# Substitutions in a nanobody against a DUF1830 protein

The target was a DUF1830 domain-containing protein from Leptolyngbyaceae.

Target sequence: MNSLSTSVRSALTFGLCCYVNSTPQVQIARIANIENWYFERVVFPGQRLLFEAPDNAHLEIHTGAIASAVLTDTIACSSLKVKSSEG

Starting nanobody, numbered sequentially along the chain: QLQLQESGPGLVKPSETLSLTCTVSGGPVMTRNTDLGWIRQPPGKGLEWIGHIWSSGITFYNPSLENRVTISVDTSKNQFSLKLSSVTAADTAVYYCARESGAYVAKSQGPFGYRGQGTLVTVSS

Here is the predicted structure of the unmutated complex.
């Protein structure tokens, strides 16, 4: 099997993103819309999460226990980009 | 295979600084796209995140703690640390360290898939 990270790096433009869980509930942040690339993190209430993602990635927000979490939001990662160097 | 181990005093006096160290073995503490973090569980309560430090050095802290918390990394010792100042009995908890890196972290998923075993810190006179 080819290295997934090599294929993803050669095909996509990555940006640094920041997501904040502004709710009082534990969330699972997941990206599953990018072929051969996968991202998943637990995000606690108030937690700010930095991550690199392809520009066309969509961050799914799931709330609840991992085995029974419910999709509650889907956010374009392009809207989460850190803009410190653009002006 | 990375292993994480918390260490530090199990008893801290009120108003003092709680200081914990997480030692990483089996690989480097910091690599590209690494998050190093601390979480705690007070007795009879749910898990509470404390903060984390991203591979660039940017820190994020729980707003309820952010003026008392410092997370730092010592790559020469392959460790990262937590300092929580001005502690009270409310800071009594089991403290866990965690390390996550890379986009392919599916096997470390789950809110309770921490790498360390946890260490009890009691704040008491």
């Amino acid at each position: 099997m080819n290295s997934l990270s090599t294929s993803v790096r050669s095909a996509l433009t990555f940006g640094l993103c920041c997501y904040v869980n502004s709710t009082p509930q534990v969330q699972i942040a997941r990206i599953a819309n990018i072929e051969n690339w996968y991202f998943e993190r637990v995000v606690f209430p108030g937690q700010r999460l930095l991550f690199e993602a392809p520009d066309n990635a969509h961050l799914e927000i799931h709330t609840g226990a991992i085995a029974s979490a419910v999709l509650t939001d889907t956010i374009a990662c392009s809207s989460l980009k850190v803009k410190s160097s653009e002006g | 295979q990375l292993q994480l181990q918390e260490s530090g005093p199990g008893l801290v006096k009120p108003s003092e600084t709680l200081s914990l160290t997480c030692t990483v073995s089996g690989g480097p503490v910091m690599t590209r796209n690494t998050d190093l973090g601390w979480i705690r569980q007070p007795p009879g309560k749910g898990l509470e995140w404390i903060g984390h430090i991203w591979s660039s050095g940017i820190t994020f802290y729980n707003p309820s703690l952010e003026n008392r918390v410092t997370i730092s990394v010592d790559t020469s010792k392959n460790q990262f640390s937590l300092k929580l100042s001005s502690v009270t009995a409310a800071d009594t908890a089991v403290y866990y360290c965690a390390r996550e890196s890379g986009a392919y972290v599916a096997k470390s998923q789950g809110p309770f898939g921490y790498r360390g075993q946890g260490t009890l810190v009691t704040v008491s006179s």

All structures and binding changes here were computed by a model, not measured.

## D to S at position 35

The starting nanobody, the first template, had no reliable placement on the target, so its contacts were unknown. Its CDR1 residue D35 became serine. The predicted effect on binding was negative. Placement stayed uncertain, though losing the negative charge may have mattered.

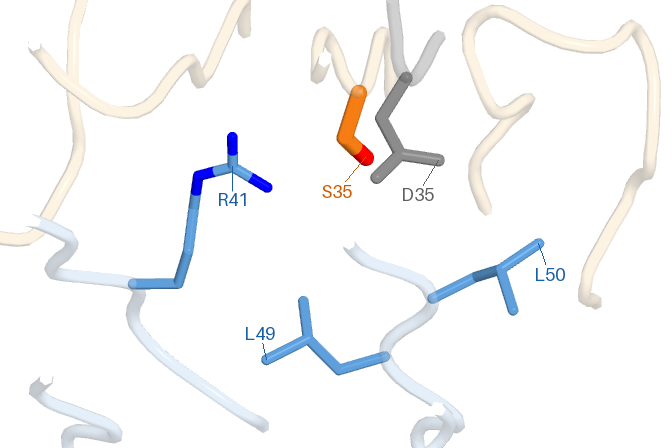
D to S at position 35, with the old side chain gray, the new one orange, and target R41, L49 and L50 blue. Throughout, dashed lines are the polar contacts of just the one model drawn; the text follows the consensus of the predictions, so the two can differ.

## A to G at position 106

In CDR3, A106 lost its methyl group to become glycine. The model rated this affinity-neutral, and it was not kept. The variant could be placed on the target, but G106 only grazed target Y38.

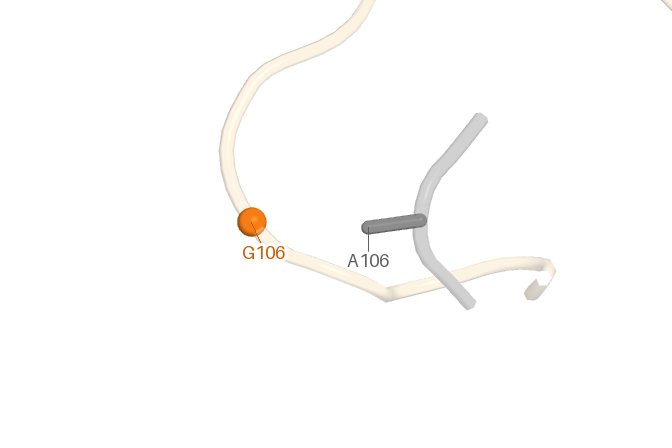
A to G at position 106, with the template overlaid on the variant and no target residue nearby.

## F to R at position 60

The aromatic F60 in CDR2 became a positively charged arginine. Predicted affinity declined. No dependable pose emerged, so a preference for a nonpolar side chain here was only an inference.

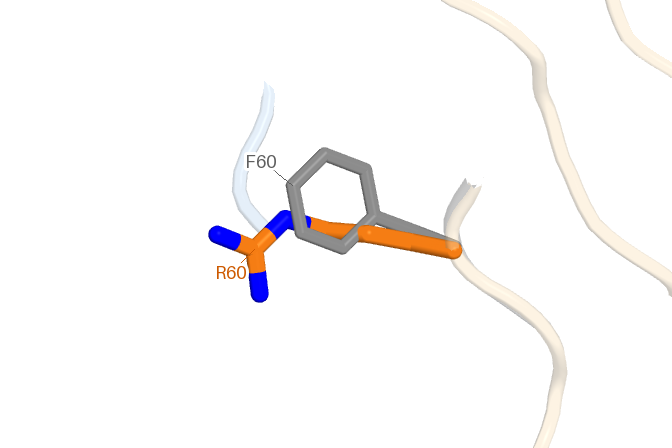
F to R at position 60, with the template overlaid on the variant and no target residue in range.

## A to L at position 106

A106 in CDR3 was enlarged to leucine. The computed effect on binding was neutral, and alanine stayed. The pose remained unresolved, but the glycine and leucine results together suggested that size mattered little here.

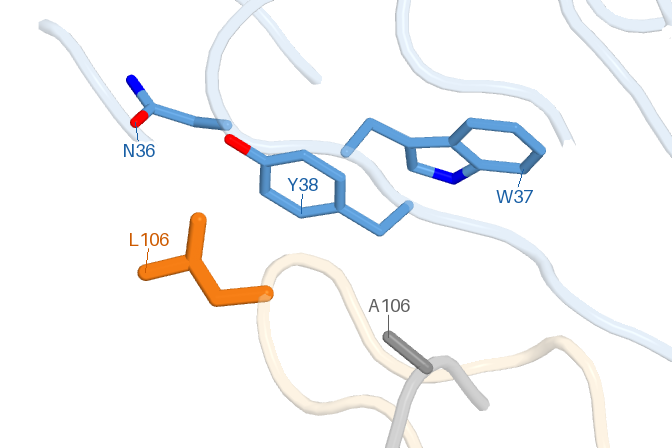
A to L at position 106, overlaid in the variant's pose beside target N36, W37 and Y38.

## Y to V at position 61

In CDR2, Y61 gave way to the smaller, branched valine. The substitution was predicted to be affinity-neutral and was set aside. This variant had a credible pose, in which V61 made no consistent contact with the target.

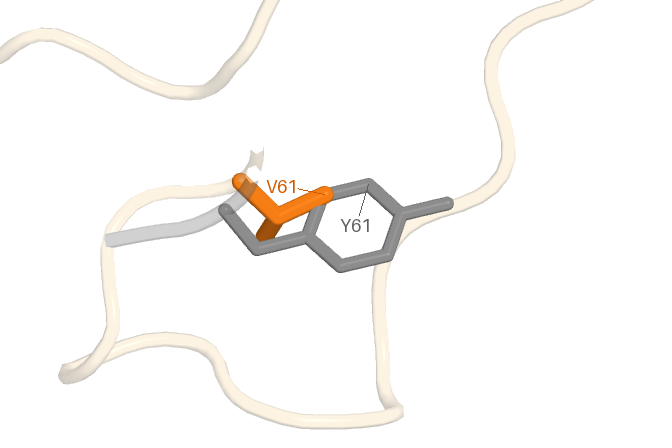
Y to V at position 61, with no target residue close enough to draw.

## W to L at position 54

W54 in CDR2 became leucine, which is hydrophobic but smaller and not aromatic. Modelled affinity fell. The broad indole ring may have been useful, but there was no reliable pose to show how.

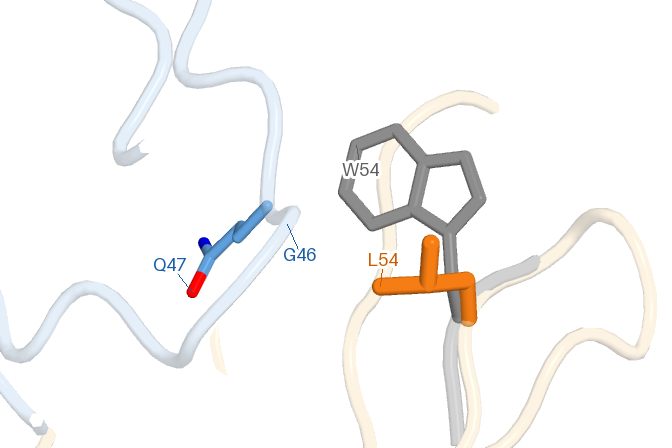
W to L at position 54, overlaid in the variant's pose near target G46 and Q47.

## F to Y at position 60

Tyrosine added a hydroxyl to the ring of F60 in CDR2. The predicted effect on binding was negative. Contacts were still unknown, but both arginine and tyrosine brought polarity to a position that seemed to prefer plain hydrocarbon.

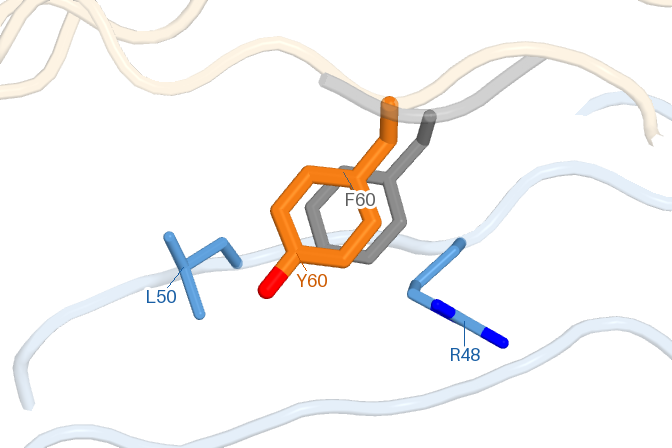
F to Y at position 60, with target R48 and L50.

## Y to N at position 104

In CDR3, Y104 traded its ring for the short amide of asparagine. This came out affinity-neutral in the model, and tyrosine stayed. The placement was too uncertain to explain why.

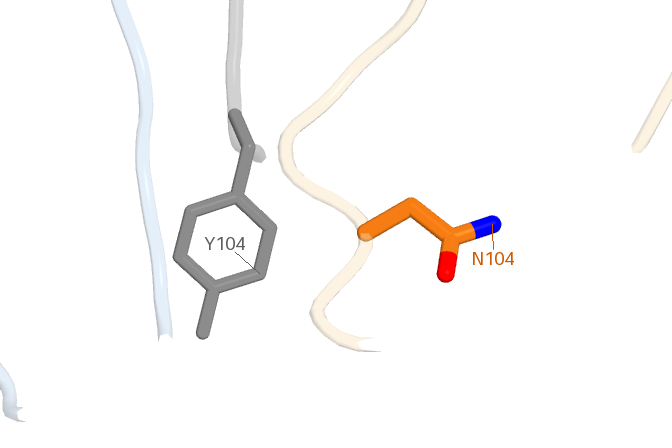
Y to N at position 104, overlaid in the variant's pose with no target residue nearby.

## D to L at position 35

D35 in CDR1 became leucine, similarly branched but nonpolar. Predicted affinity dropped. The pose was unresolved, but serine and leucine both removed the carboxylate, a plausible common cause.

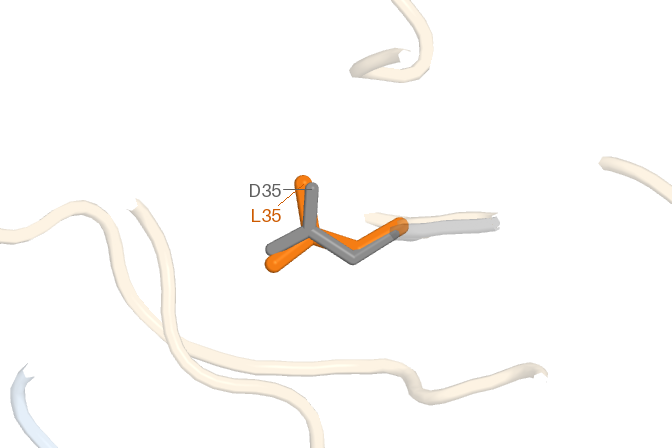
D to L at position 35, overlaid in the variant's pose with no target residue in range.

## Y to L at position 114

Y114, at the end of CDR3, became leucine. The expected effect on binding was neutral, so the template stood. There were no trustworthy contacts to interpret.

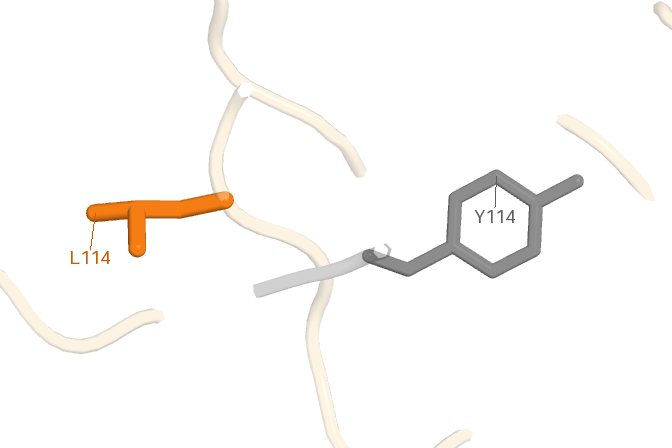
Y to L at position 114, overlaid in the variant's pose with no target residue close by.

## G to Y at position 110

The flexible G110 in CDR3 became a bulky tyrosine. The model rated this affinity-enhancing, and the variant became the template. The nanobody now had a well-defined pose, yet Y110 made no lasting target contact, so its contacts did not explain the gain. Replacing glycine may have limited the loop's flexibility.

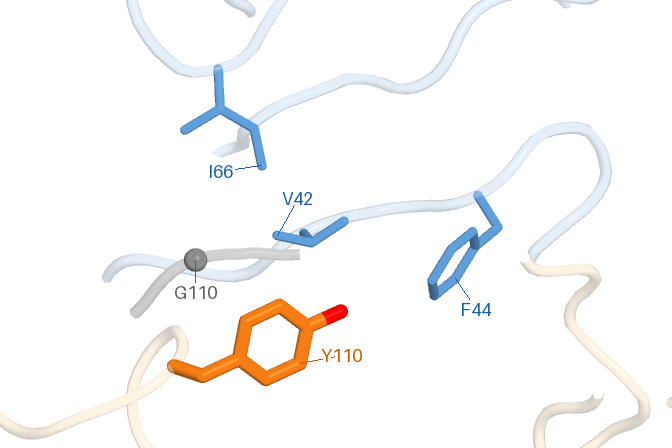
G to Y at position 110, with target V42, F44 and I66.

## N to R at position 33

N33 in CDR1, which hydrogen-bonded to target E52 and rested against it, became arginine. Predicted affinity declined sharply. The model could no longer place the nanobody reliably. Although arginine complements glutamate in charge, it was perhaps too long for this spot.

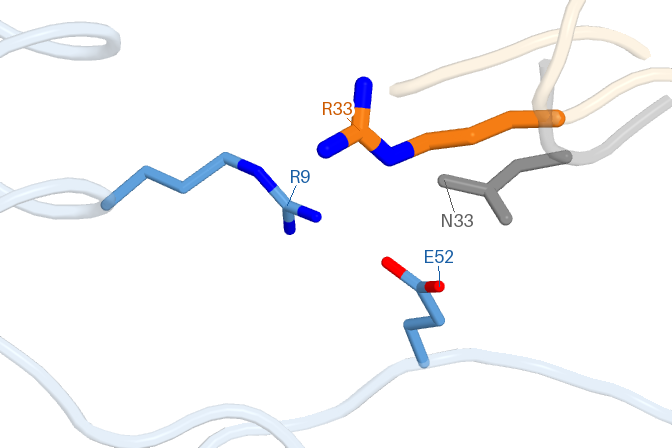
N to R at position 33, overlaid in the template's pose near target R9 and E52.

## E to Y at position 100

E100 in CDR3, which lay against target R41 and formed a salt bridge with it, became tyrosine. The predicted effect on binding was positive, and Y100 joined Y110 in the template.

Y100 gave up the salt bridge but still leaned on R41, and the pose shifted. Binder N33 and W49 gained hydrogen bonds to the backbones of target E52 and P45, respectively, and binder H52 met target L49. Binder Y104 lost its backbone hydrogen bond with target Y38. An aromatic ring can pair well with arginine's flat, charged tip, though the gain may also have come from the new fit elsewhere.

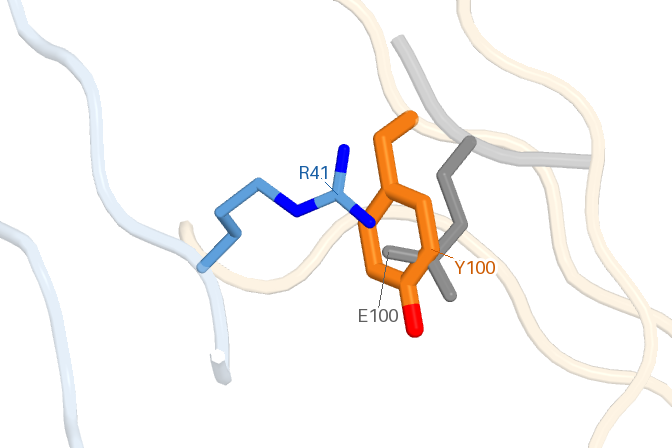
E to Y at position 100, with target R41.

## W to Y at position 54

W54 in CDR2, nestled against target L16, L50 and F51, became tyrosine. The substitution was predicted to be strongly affinity-reducing. The pose became uncertain. Like leucine before it, tyrosine probably could not cover this hydrophobic patch as tryptophan did.

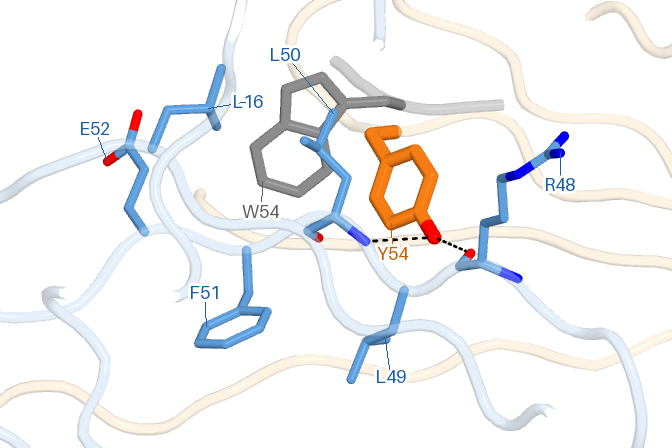
W to Y at position 54, with target L16 and R48 through E52.

## Y to N at position 100

Y100 in CDR3, resting on target R41, became asparagine. Modelled affinity fell steeply. N100 still touched R41, but binder W49 lost its hydrogen bond to target P45, and binder H52 parted from target L49. Merely reaching R41 seemed insufficient, and the large ring may have supported those other contacts.

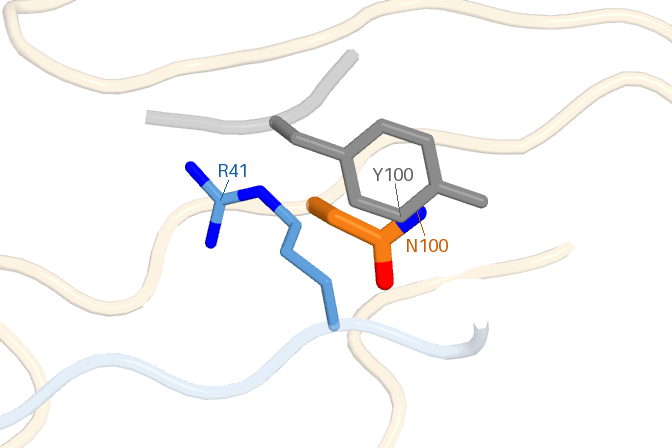
Y to N at position 100, with target R41.

## A to G at position 103

A103 in CDR3, which only brushed target W37 and Y38, became glycine. The computed effect on binding was positive, and G103 entered the template. It formed a backbone-to-backbone hydrogen bond with Y38, while binder V105 lost contact with that residue. Glycine's small size and flexibility probably let the loop align with the target strand.

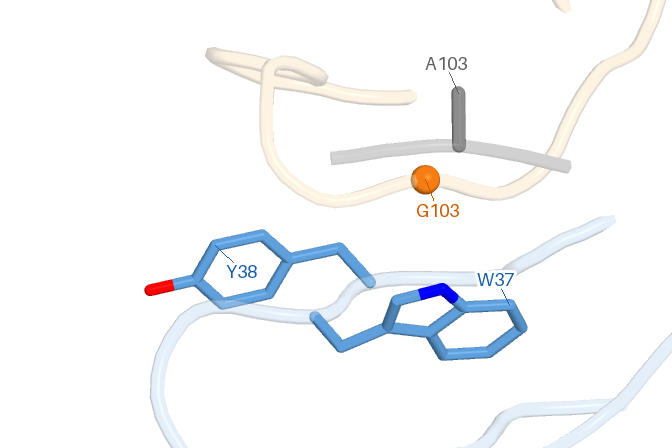
A to G at position 103, with target W37 and Y38.

## H to Q at position 52

H52 in CDR2 sat against target Q47 and L49 and hydrogen-bonded to Q47 and the backbone of target R48. Its replacement by glutamine was predicted to be strongly affinity-reducing.

Q52 kept both hydrogen bonds but lost the packing. The bonds from binder W49 to target P45 and binder G103 to target Y38 also disappeared, as did the contact of binder P111 with target I28. The ring's shape apparently mattered beyond its hydrogen bonding.

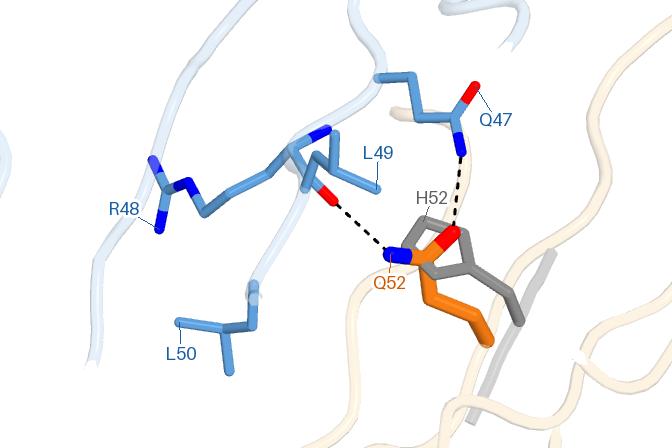
H to Q at position 52, with target Q47, R48, L49 and L50.

## D to E at position 35

D35 in CDR1, salt-bridged to target R41, was lengthened by one carbon to glutamate. Predicted affinity dropped sharply. No reliable pose remained despite the conserved charge. Taken with serine and leucine, this suggested that the position needed both a negative charge and a short reach.

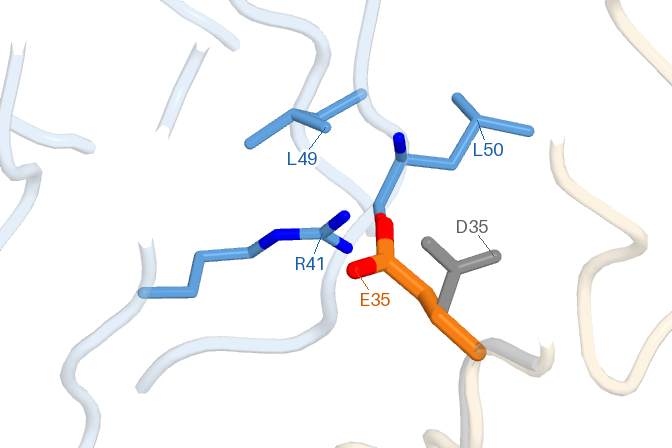
D to E at position 35, overlaid in the template's pose near target R41, L49 and L50.

## N to L at position 33

N33 in CDR1, which touched target E52 and hydrogen-bonded to its backbone, became leucine. The predicted effect on binding was strongly negative. The placement became uncertain. Leucine's side chain cannot hydrogen-bond and arginine's is much longer, so a compact polar group was probably needed.

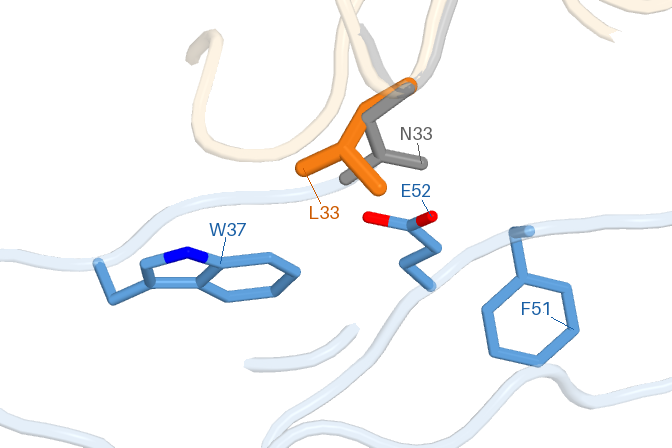
N to L at position 33, overlaid in the template's pose near target W37, F51 and E52.

## The final design and what the target favors

The best design combined G to Y at position 110, E to Y at position 100 and A to G at position 103. Its predicted binding was far better than the starting nanobody's, with a confidently modelled interface.

Final sequence: QLQLQESGPGLVKPSETLSLTCTVSGGPVMTRNTDLGWIRQPPGKGLEWIGHIWSSGITFYNPSLENRVTISVDTSKNQFSLKLSSVTAADTAVYYCARYSGGYVAKSQYPFGYRGQGTLVTVSS

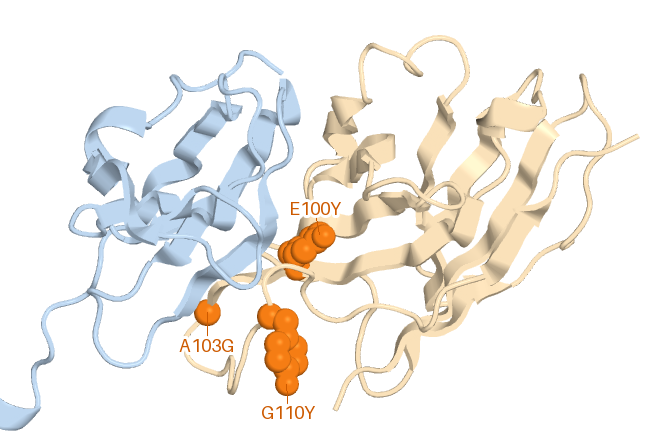
The final complex, with the target pale blue, the nanobody pale orange and the side chains that differ from the start as orange spheres.

The predictions favored covering the target's hydrophobic strand residues with nonpolar side chains. Binder W54 spanned target L16, L50, F51 and E52, while binder I58 and F60 also met L50. Binder P111 lay on target I28, and binder F112 on target V42 and I66. The nanobody's framework residues I39, L47 and W49 gathered around target F44 in a loop.

They also favored closely fitted polar contacts: binder N33 for the backbone of target E52, the H52 ring for target Q47 through L49, and the short, acidic D35 with the aromatic Y100 for target R41. In CDR3, glycine at 103 suited backbone pairing with target Y38, and tyrosine was preferred to glycine at 110 despite having no steady partner.

The changes to avoid, according to the predictions, were smaller side chains at 54, added polarity at 60, loss of the ring at 52 or 100, and altered length or chemistry at 33 and 35.